Scientist: The target is acylphosphatase from Anaerotruncus: MQKIRWYVLVSGRVQDVGFRFFSRCLALLGGLTGWVRNRPDGRVELEIQGPQDRVNTFLRRMKKGTRRVQVETVETEPRETLPNEKHFIVRYDDI

The starting nanobody, numbered sequentially along its chain, is: QVQLQESGGGSVQAGGSLTLSCAASGYTFSKYSMGWFRQAPGKENEGVAAIYPDGSLTTYADSVKGRFTISRDNAKDTVYLRMNSLKPEDTAIYYCASDRIYSLNPSLYDYWGQGTQVTVSS

The two are predicted to dock like this:
Amino acid sequence: MQKIRWYVLVSGRVQDVGFRFFSRCLALLGGLTGWVRNRPDGRVELEIQGPQDRVNTFLRRMKKGTRRVQVETVETEPRETLPNEKHFIVRYDDI
Amino acid sequence: QVQLQESGGGSVQAGGSLTLSCAASGYTFSKYSMGWFRQAPGKENEGVAAIYPDGSLTTYADSVKGRFTISRDNAKDTVYLRMNSLKPEDTAIYYCASDRIYSLNPSLYDYWGQGTQVTVSS
């Protein structure tokens, strides 16, 4: 079993430019689970879980961005996997 | 053209120390994170240490915490890995890598050096 999970913190032109939708689309394509939300400081944070090769593909594509989404930095930290996680969820701003 | 060149590898006895260097050229070094990675024979490439573009944050693999120190000198476009208390399991080819990524995940780095061998005998 080679599921992995990463906490990811993204900076750049990443809020209000479709990043969270872009991330959800990438997660669905890879069959990945987790969540994404905006931070008050202008960054976006997410957790992503699934098979190692598919999580790595997600991260590489996310780093490339889109015409409107311009990723400048990506920080990752490993996390323990969650059993029974079934979806990739867009979360709204909470502090 | 981005170039990364490692140096400082060699053979040491267990308990010894080495310092690796990685000279960078062909880009604005101070805007990129740097990482050290290693690959032992028959094993996958693994993250060892990473450092933020300005040097303000560092992270280490659990297997090297307390023994290895990553640092950088943005005036010399060079990143370092000081390795203390070396063990035979640290034997590997060590690579430096560069990207906008601050991560121990080697698959996320676009720019790589050629590697330098570190051999630790018991």
């Amino acid at each position: 079993m080679q599921k992995i999970r990463w906490y990811v913190l993204v900076s750049g032109r990443v809020q209000d430019v479709g990043f969270r939708f872009f991330s959800r689309c990438l997660a669905l394509l890879g069959g990945l689970t987790g969540w994404v939300r905006n931070r008050p400081d202008g960054r976006v944070e997410l957790e992503i879980q699934g098979p190692q090769d598919r999580v790595n593909t997600f991260l590489r594509r996310m780093k490339k961005g889109t015409r409107r989404v311009q990723v400048e930095t990506v920080e990752t930290e490993p996390r323990e996997t969650l059993p029974n996680e079934k979806h990739f969820i867009v979360r709204y701003d909470d502090i | 053209q981005v170039q990364l060149q490692e140096s400082g590898g060699g053979s040491v006895q267990a308990g010894g120390s080495l310092t690796l260097s990685c000279a960078a050229s062909g880009y604005t070094f101070s805007k990129y994170s740097m990482g050290w990675f290693r690959q032992a024979p028959g094993k996958e490439n693994e993250g060892v240490a990473a450092i933020y573009p300005d040097g303000s944050l560092t992270t280490y693999a659990d297997s090297v915490k307390g023994r290895f120190t990553i640092s950088r000198d943005n005036a010399k476009d060079t990143v370092y890995l000081r390795m203390n208390s070396l063990k035979p399991e640290d034997t590997a080819i060590y690579y430096c890598a560069s990207d906008r990524i601050y991560s121990l995940n080697p698959s996320l780095y676009d720019y790589w050096g050629q590697g330098t061998q570190v051999t630790v005998s018991s």

Colleague: All structures and binding outcomes here are computed predictions, not measurements.

Scientist: In the binder's CDR3, D99 forms a salt bridge with target K63, Y102 pairs its backbone with target V74 and T76, and S107 hydrogen-bonds to target N56. Is D99P/Y102F/S107D worth pursuing?

Colleague: No, it is predicted to bind worse. No reliable pose emerges, but proline cannot keep the salt bridge and may distort the loop.

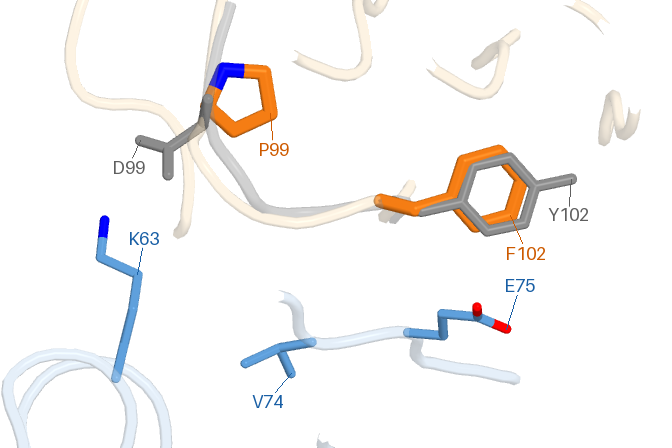
Y102F and D99P overlaid on the earlier pose near target K63, V74 and E75, with old side chains gray, new ones orange and target residues blue. Dashes in these pictures mark polar contacts in a single prediction; only those that persist from model to model count as bonds in the text.

Scientist: Binder S107 bonds to target N56, and D110 makes another salt bridge to target K63. Does S107K/D110F strengthen binding?

Colleague: No, predicted binding weakens. The placement is uncertain, though losing an acid and adding a lysine probably suits this positively charged helix poorly.

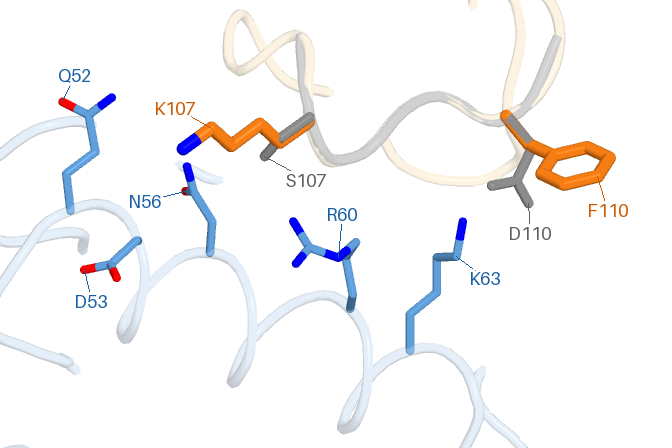
S107K/D110F overlaid on the earlier pose near target N56, R60 and K63.

Scientist: D99E/R100K/S103G alters the bridge to target K63 and the hydrogen bonds to target V71 and T76, respectively. If built, would it beat the current lead?

Colleague: Probably not; it is expected to fall short. Without a dependable pose, I can only suggest that the longer acid fits badly or glycine loosens the loop.

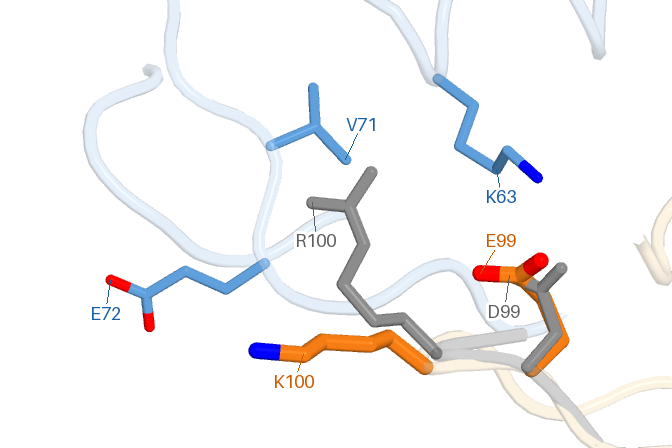
R100K and D99E overlaid on the earlier pose near target K63, V71 and E72.

Scientist: Binder R100 rests against target E72, L104 grazes target T76, and L108 lies against target L59. Say whether R100P/L104M/L108E hurts or helps.

Colleague: It hurts predicted binding. The contacts are unresolved, but proline restricts the backbone, and glutamate seems a poor neighbor for the target's leucine.

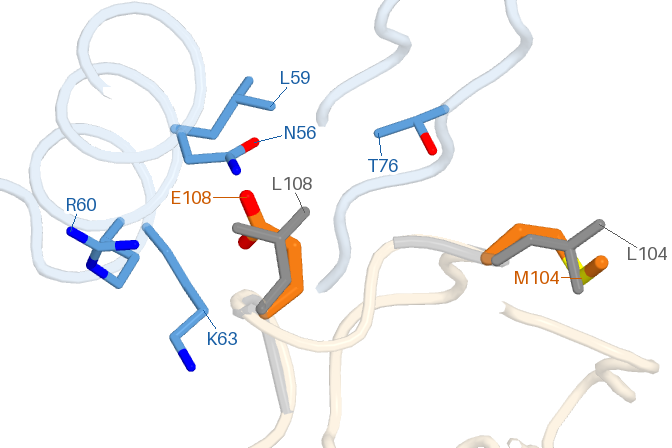
L108E and L104M overlaid on the earlier pose near target L59, K63 and T76.

Scientist: Binder S103 hydrogen-bonds to target T76, while D110 pairs with target K63. Hypothetically, would S103A/D110S make binding worse or better?

Colleague: Worse, by prediction, with no clear pose. Losing the acid may matter, though this variant cannot separate that from losing the hydroxyl at 103.

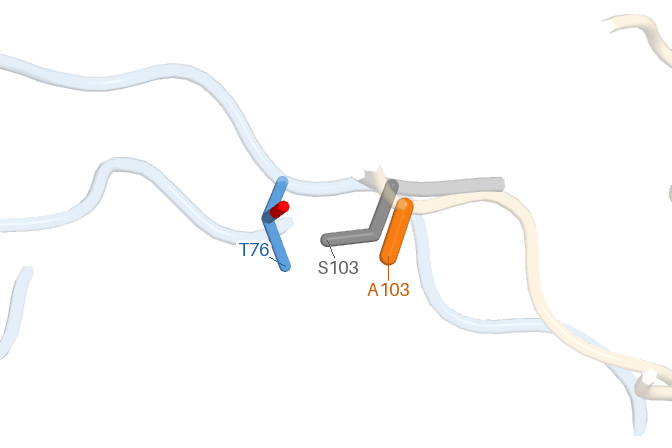
S103A overlaid on the earlier pose beside target T76.

Scientist: Binder R100 bonds to the backbone of target V71, and I101 sits against target K63 and V74. Does R100V/I101D hold on as well as before?

Colleague: Yes, about as well in the prediction. V100 makes little contact, but D101 bridges to target K63 and bonds to the backbone of target V74. That may offset the losses, which include binder D110's salt bridge. The starting design stays.

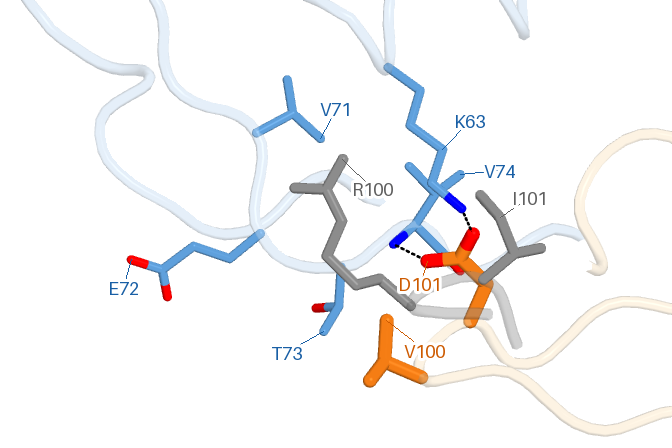
R100V/I101D near target K63, V71, E72 and V74.

Scientist: Binder N105 touches target W6, and both it and S107 hydrogen-bond to target N56. Is N105Y/S107T worth pursuing?

Colleague: Not for binding, which is predicted to be about unchanged. Y105 lies against target W6 and P78, while T107 only brushes the target. Added packing may balance the lost hydrogen bonds; neither replacement is kept.

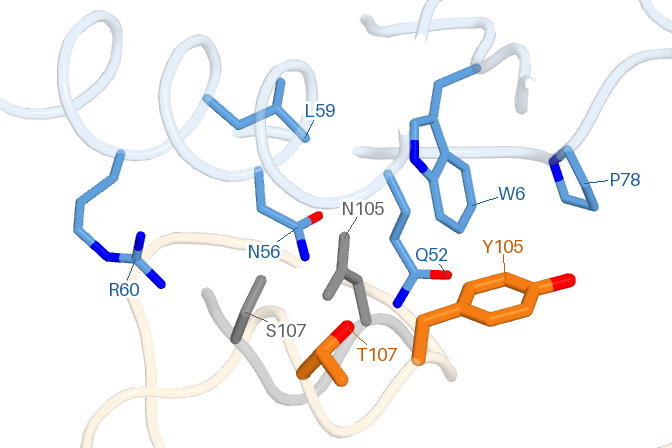
N105Y/S107T near target W6, N56 and P78.

Scientist: R100D/L104Y/L108Y changes the arginine at target V71 and E72, and the leucines near target T76 and L59. Does it strengthen binding?

Colleague: No, computed binding gets weaker. The pose is unreliable, but aspartate could repel target E72, and the tyrosines could crowd the interface.

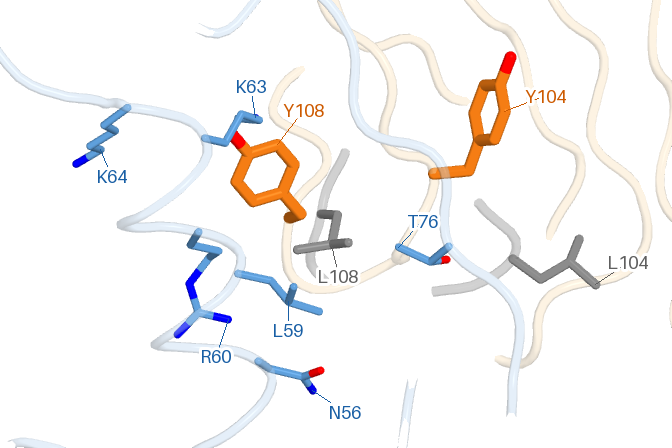
L108Y and L104Y overlaid on the earlier pose near target L59, K63 and T76.

Scientist: Binder D99, N105 and L108 contact target K63, N56 and L59, respectively. Assuming D99N/N105A/L108M were built, would it beat the current lead?

Colleague: Probably not; it is predicted to fall short. No convincing pose appears, and removing both a charge and a hydrogen-bonding amide is a plausible cause.

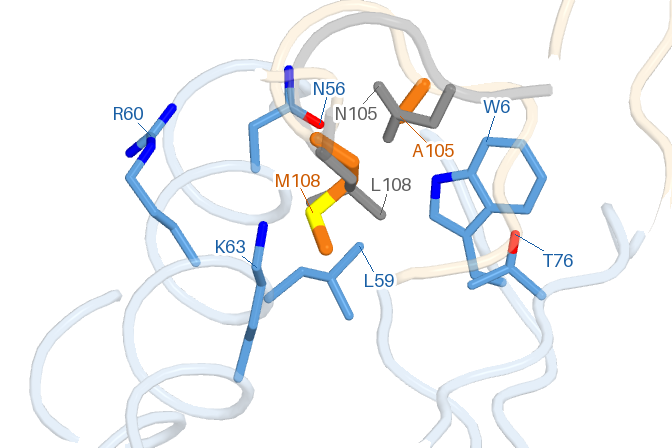
L108M and N105A near target W6, N56 and L59.

Scientist: Binder R100 bonds to target V71, and Y102 lies on target E75 while pairing with its neighbors. Does R100K/Y102F hurt or help?

Colleague: It helps predicted binding and becomes the current lead. The pose shifts: F102 pairs its backbone with target E72 and V74 and rests on target T73, while K100 only skims target E72. The new strand alignment may fit better, but neither replacement earns the credit alone.

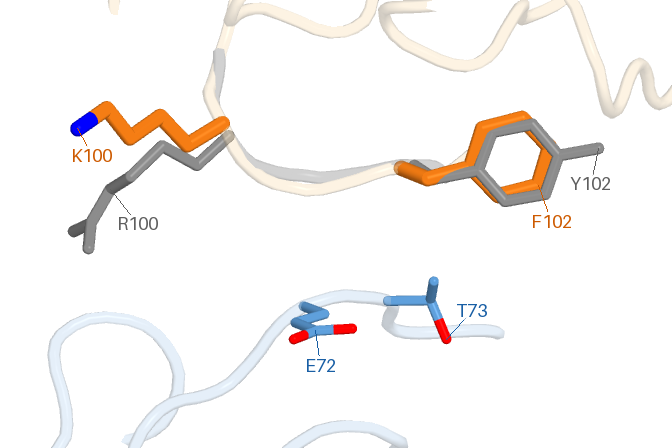
R100K/Y102F near target E72 and T73, with the old binder overlaid on the new pose.

Scientist: Binder F102 now pairs with that strand, and L108 contacts target L59, K63 and V74. Would F102H/L108V make binding worse or better?

Colleague: Worse, as modelled. H102 returns to pairing with target V74 and T76, and V108 sits against target N56 and L59. The more polar ring or the smaller aliphatic side chain could be responsible; the contacts don't settle which.

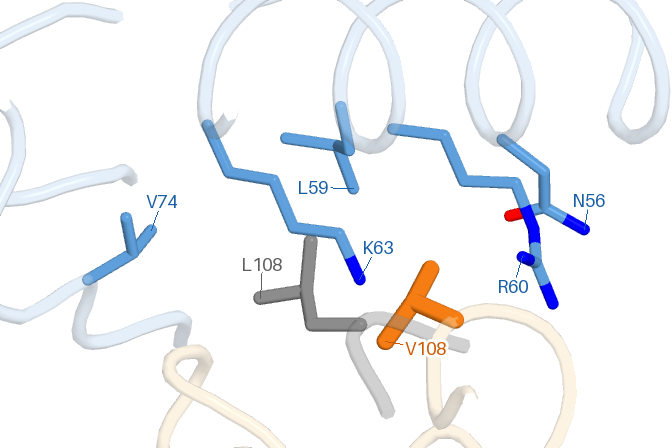
L108V near target N56, L59, K63 and V74.

Scientist: Binder K100 hardly reaches target E72, whereas I101 nestles among target K63, V71, E72 and V74. Does K100N/I101W hold on as well?

Colleague: No, it is expected to hold less well. Its placement is unclear, but tryptophan may be too large for the isoleucine's space.

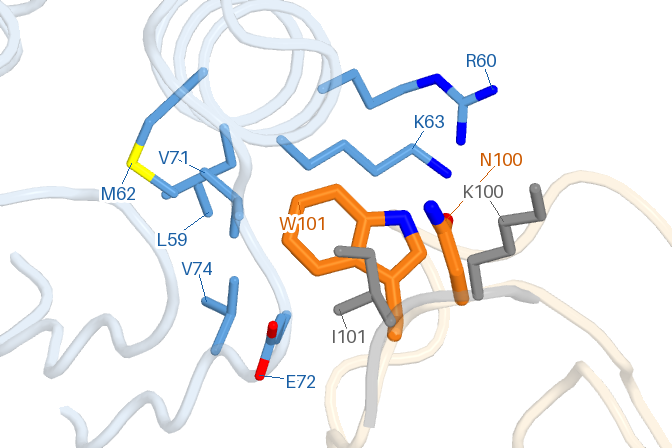
K100N/I101W overlaid on the earlier pose near target K63, V71, E72 and V74.

Scientist: In CDR2, binder Y52 touches target T73, and L57 has no steady contact. Is Y52F/L57R worth pursuing?

Colleague: Yes, it is predicted to bind better, and both replacements carry forward. In a shifted pose, F52 rests against target E75, R57 forms a salt bridge with that same glutamate, and K100 bonds to the backbone at target V71 and V74. The added charge pairing plausibly contributes.

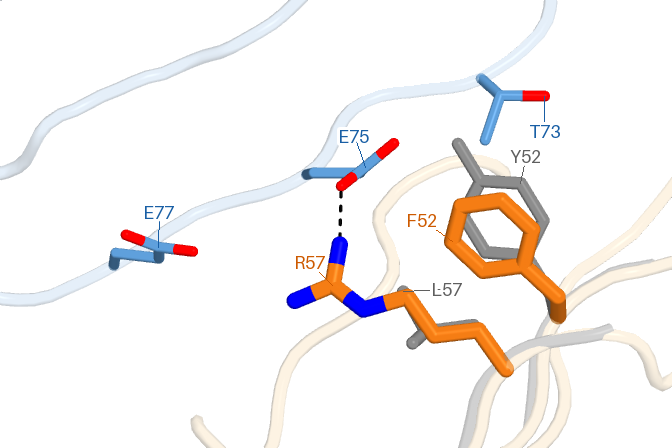
Y52F/L57R near target T73, E75 and E77, with the old binder overlaid on the new pose.

Scientist: Binder S103 now just grazes target T76, while S107 bonds to target N56 and, through its backbone, target R60. Does S103I/S107E strengthen binding?

Colleague: Yes, predicted binding strengthens greatly, making this the current lead. I103 packs against target W6, and binder I101 and L108 gain contacts with target T76 and R60, respectively. E107 scarcely touches the helix, so hydrophobic packing is the likelier explanation, though the replacements aren't separated.

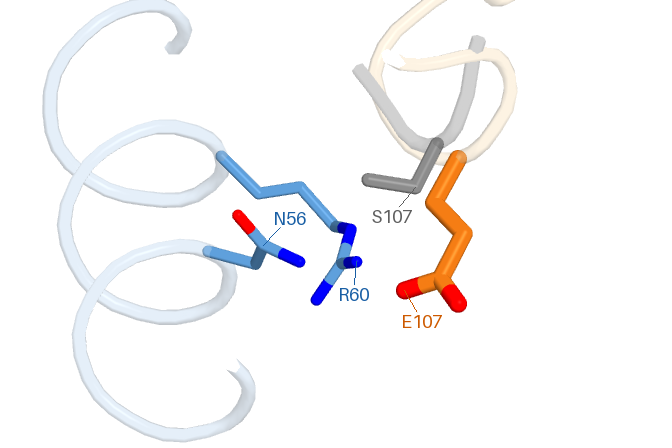
S107E near target N56 and R60.

Scientist: Binder P53 brushes target T73, E107 brushes target N56 and R60, and L108 lies against that helix. If built, would P53I/E107Y/L108V beat the current lead?

Colleague: Most likely, yes, by prediction, and all three are kept. I53 packs against target T73, Y107's backbone bonds to target R60, and V108 preserves the leucine's contacts. Binder R57 also gains a bond to target T76's backbone, so a closer CDR2 fit may contribute.

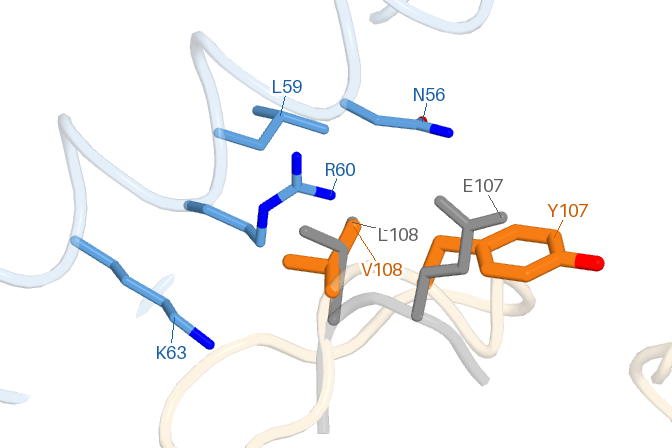
L108V and E107Y near target N56, L59, R60 and K63.

Scientist: Binder K31, in CDR1, lightly touches target E72 and T73, and F102 pairs with target V74 and T76. Say whether K31N/F102S hurts or helps.

Colleague: It hurts predicted binding badly. N31 remains peripheral, while S102 loses backbone pairing with target T76 despite keeping another bond to it. Binder R57 and I101 lose their contacts there too, suggesting that the ring helps hold the loop in place.

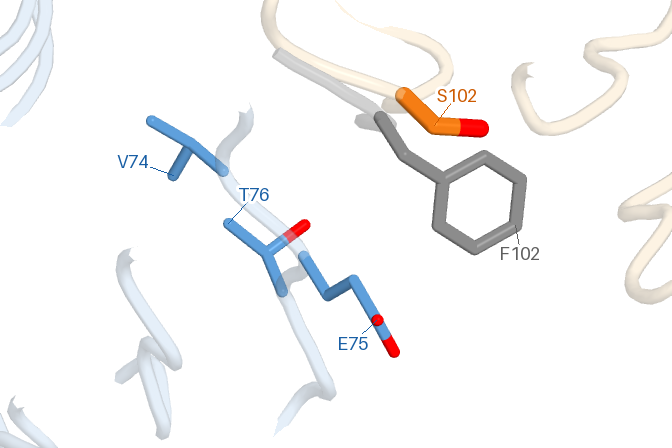
F102S near target V74, E75 and T76.

Scientist: Binder K100 bonds to target V71 and V74, and F102 continues the pairing through target T76. Would K100I/F102Y make binding worse or better?

Colleague: Neither, in the prediction, so the current lead stays. I100 loses the bond to target V71 but packs against target K63, V71 and E72, and Y102 rests on target E75. Both keep their backbone pairing, which may explain the tie.

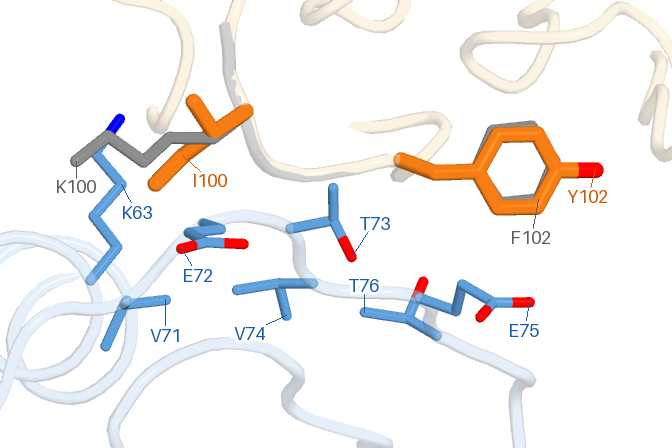
K100I/F102Y near target K63, V71, V74 and E75.

Scientist: Which design is best overall?

Colleague: The one carrying Y52F/P53I/L57R/R100K/Y102F/S103I/S107Y/L108V, which has a confidently modelled interface and is predicted to bind far better than the start: QVQLQESGGGSVQAGGSLTLSCAASGYTFSKYSMGWFRQAPGKENEGVAAIFIDGSRTTYADSVKGRFTISRDNAKDTVYLRMNSLKPEDTAIYYCASDKIFILNPYVYDYWGQGTQVTVSS

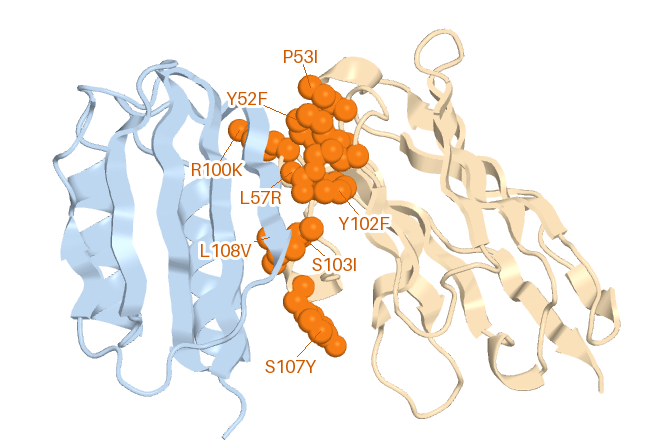
The final complex, with the target pale blue, the binder pale orange and side chains that differ from the start as orange spheres.

Scientist: What does this target want from a binder?

Colleague: The predictions favor a CDR3 whose backbone at 100 and 102 pairs with target V74 and T76. Lysine or isoleucine suits 100, and phenylalanine or tyrosine suits 102. Aliphatic side chains at binder 101, 103 and 108 cover target W6, L59, V74 and T76. Around them, binder aspartates at 99 and 110 meet target K63, and N105 bonds to target N56, while binder 107 is more permissive. In CDR2, hydrophobic residues at 52 and 53 rest on target T73, and arginine at 57 pairs with target E75 and E77.

They disfavor serine and perhaps histidine at binder 102, tryptophan at 101, glutamate or tyrosine at 108, proline at 99 or 100, and removing an acid near target K63 without supplying another. Since every variant combines replacements, these single-position preferences remain inferences.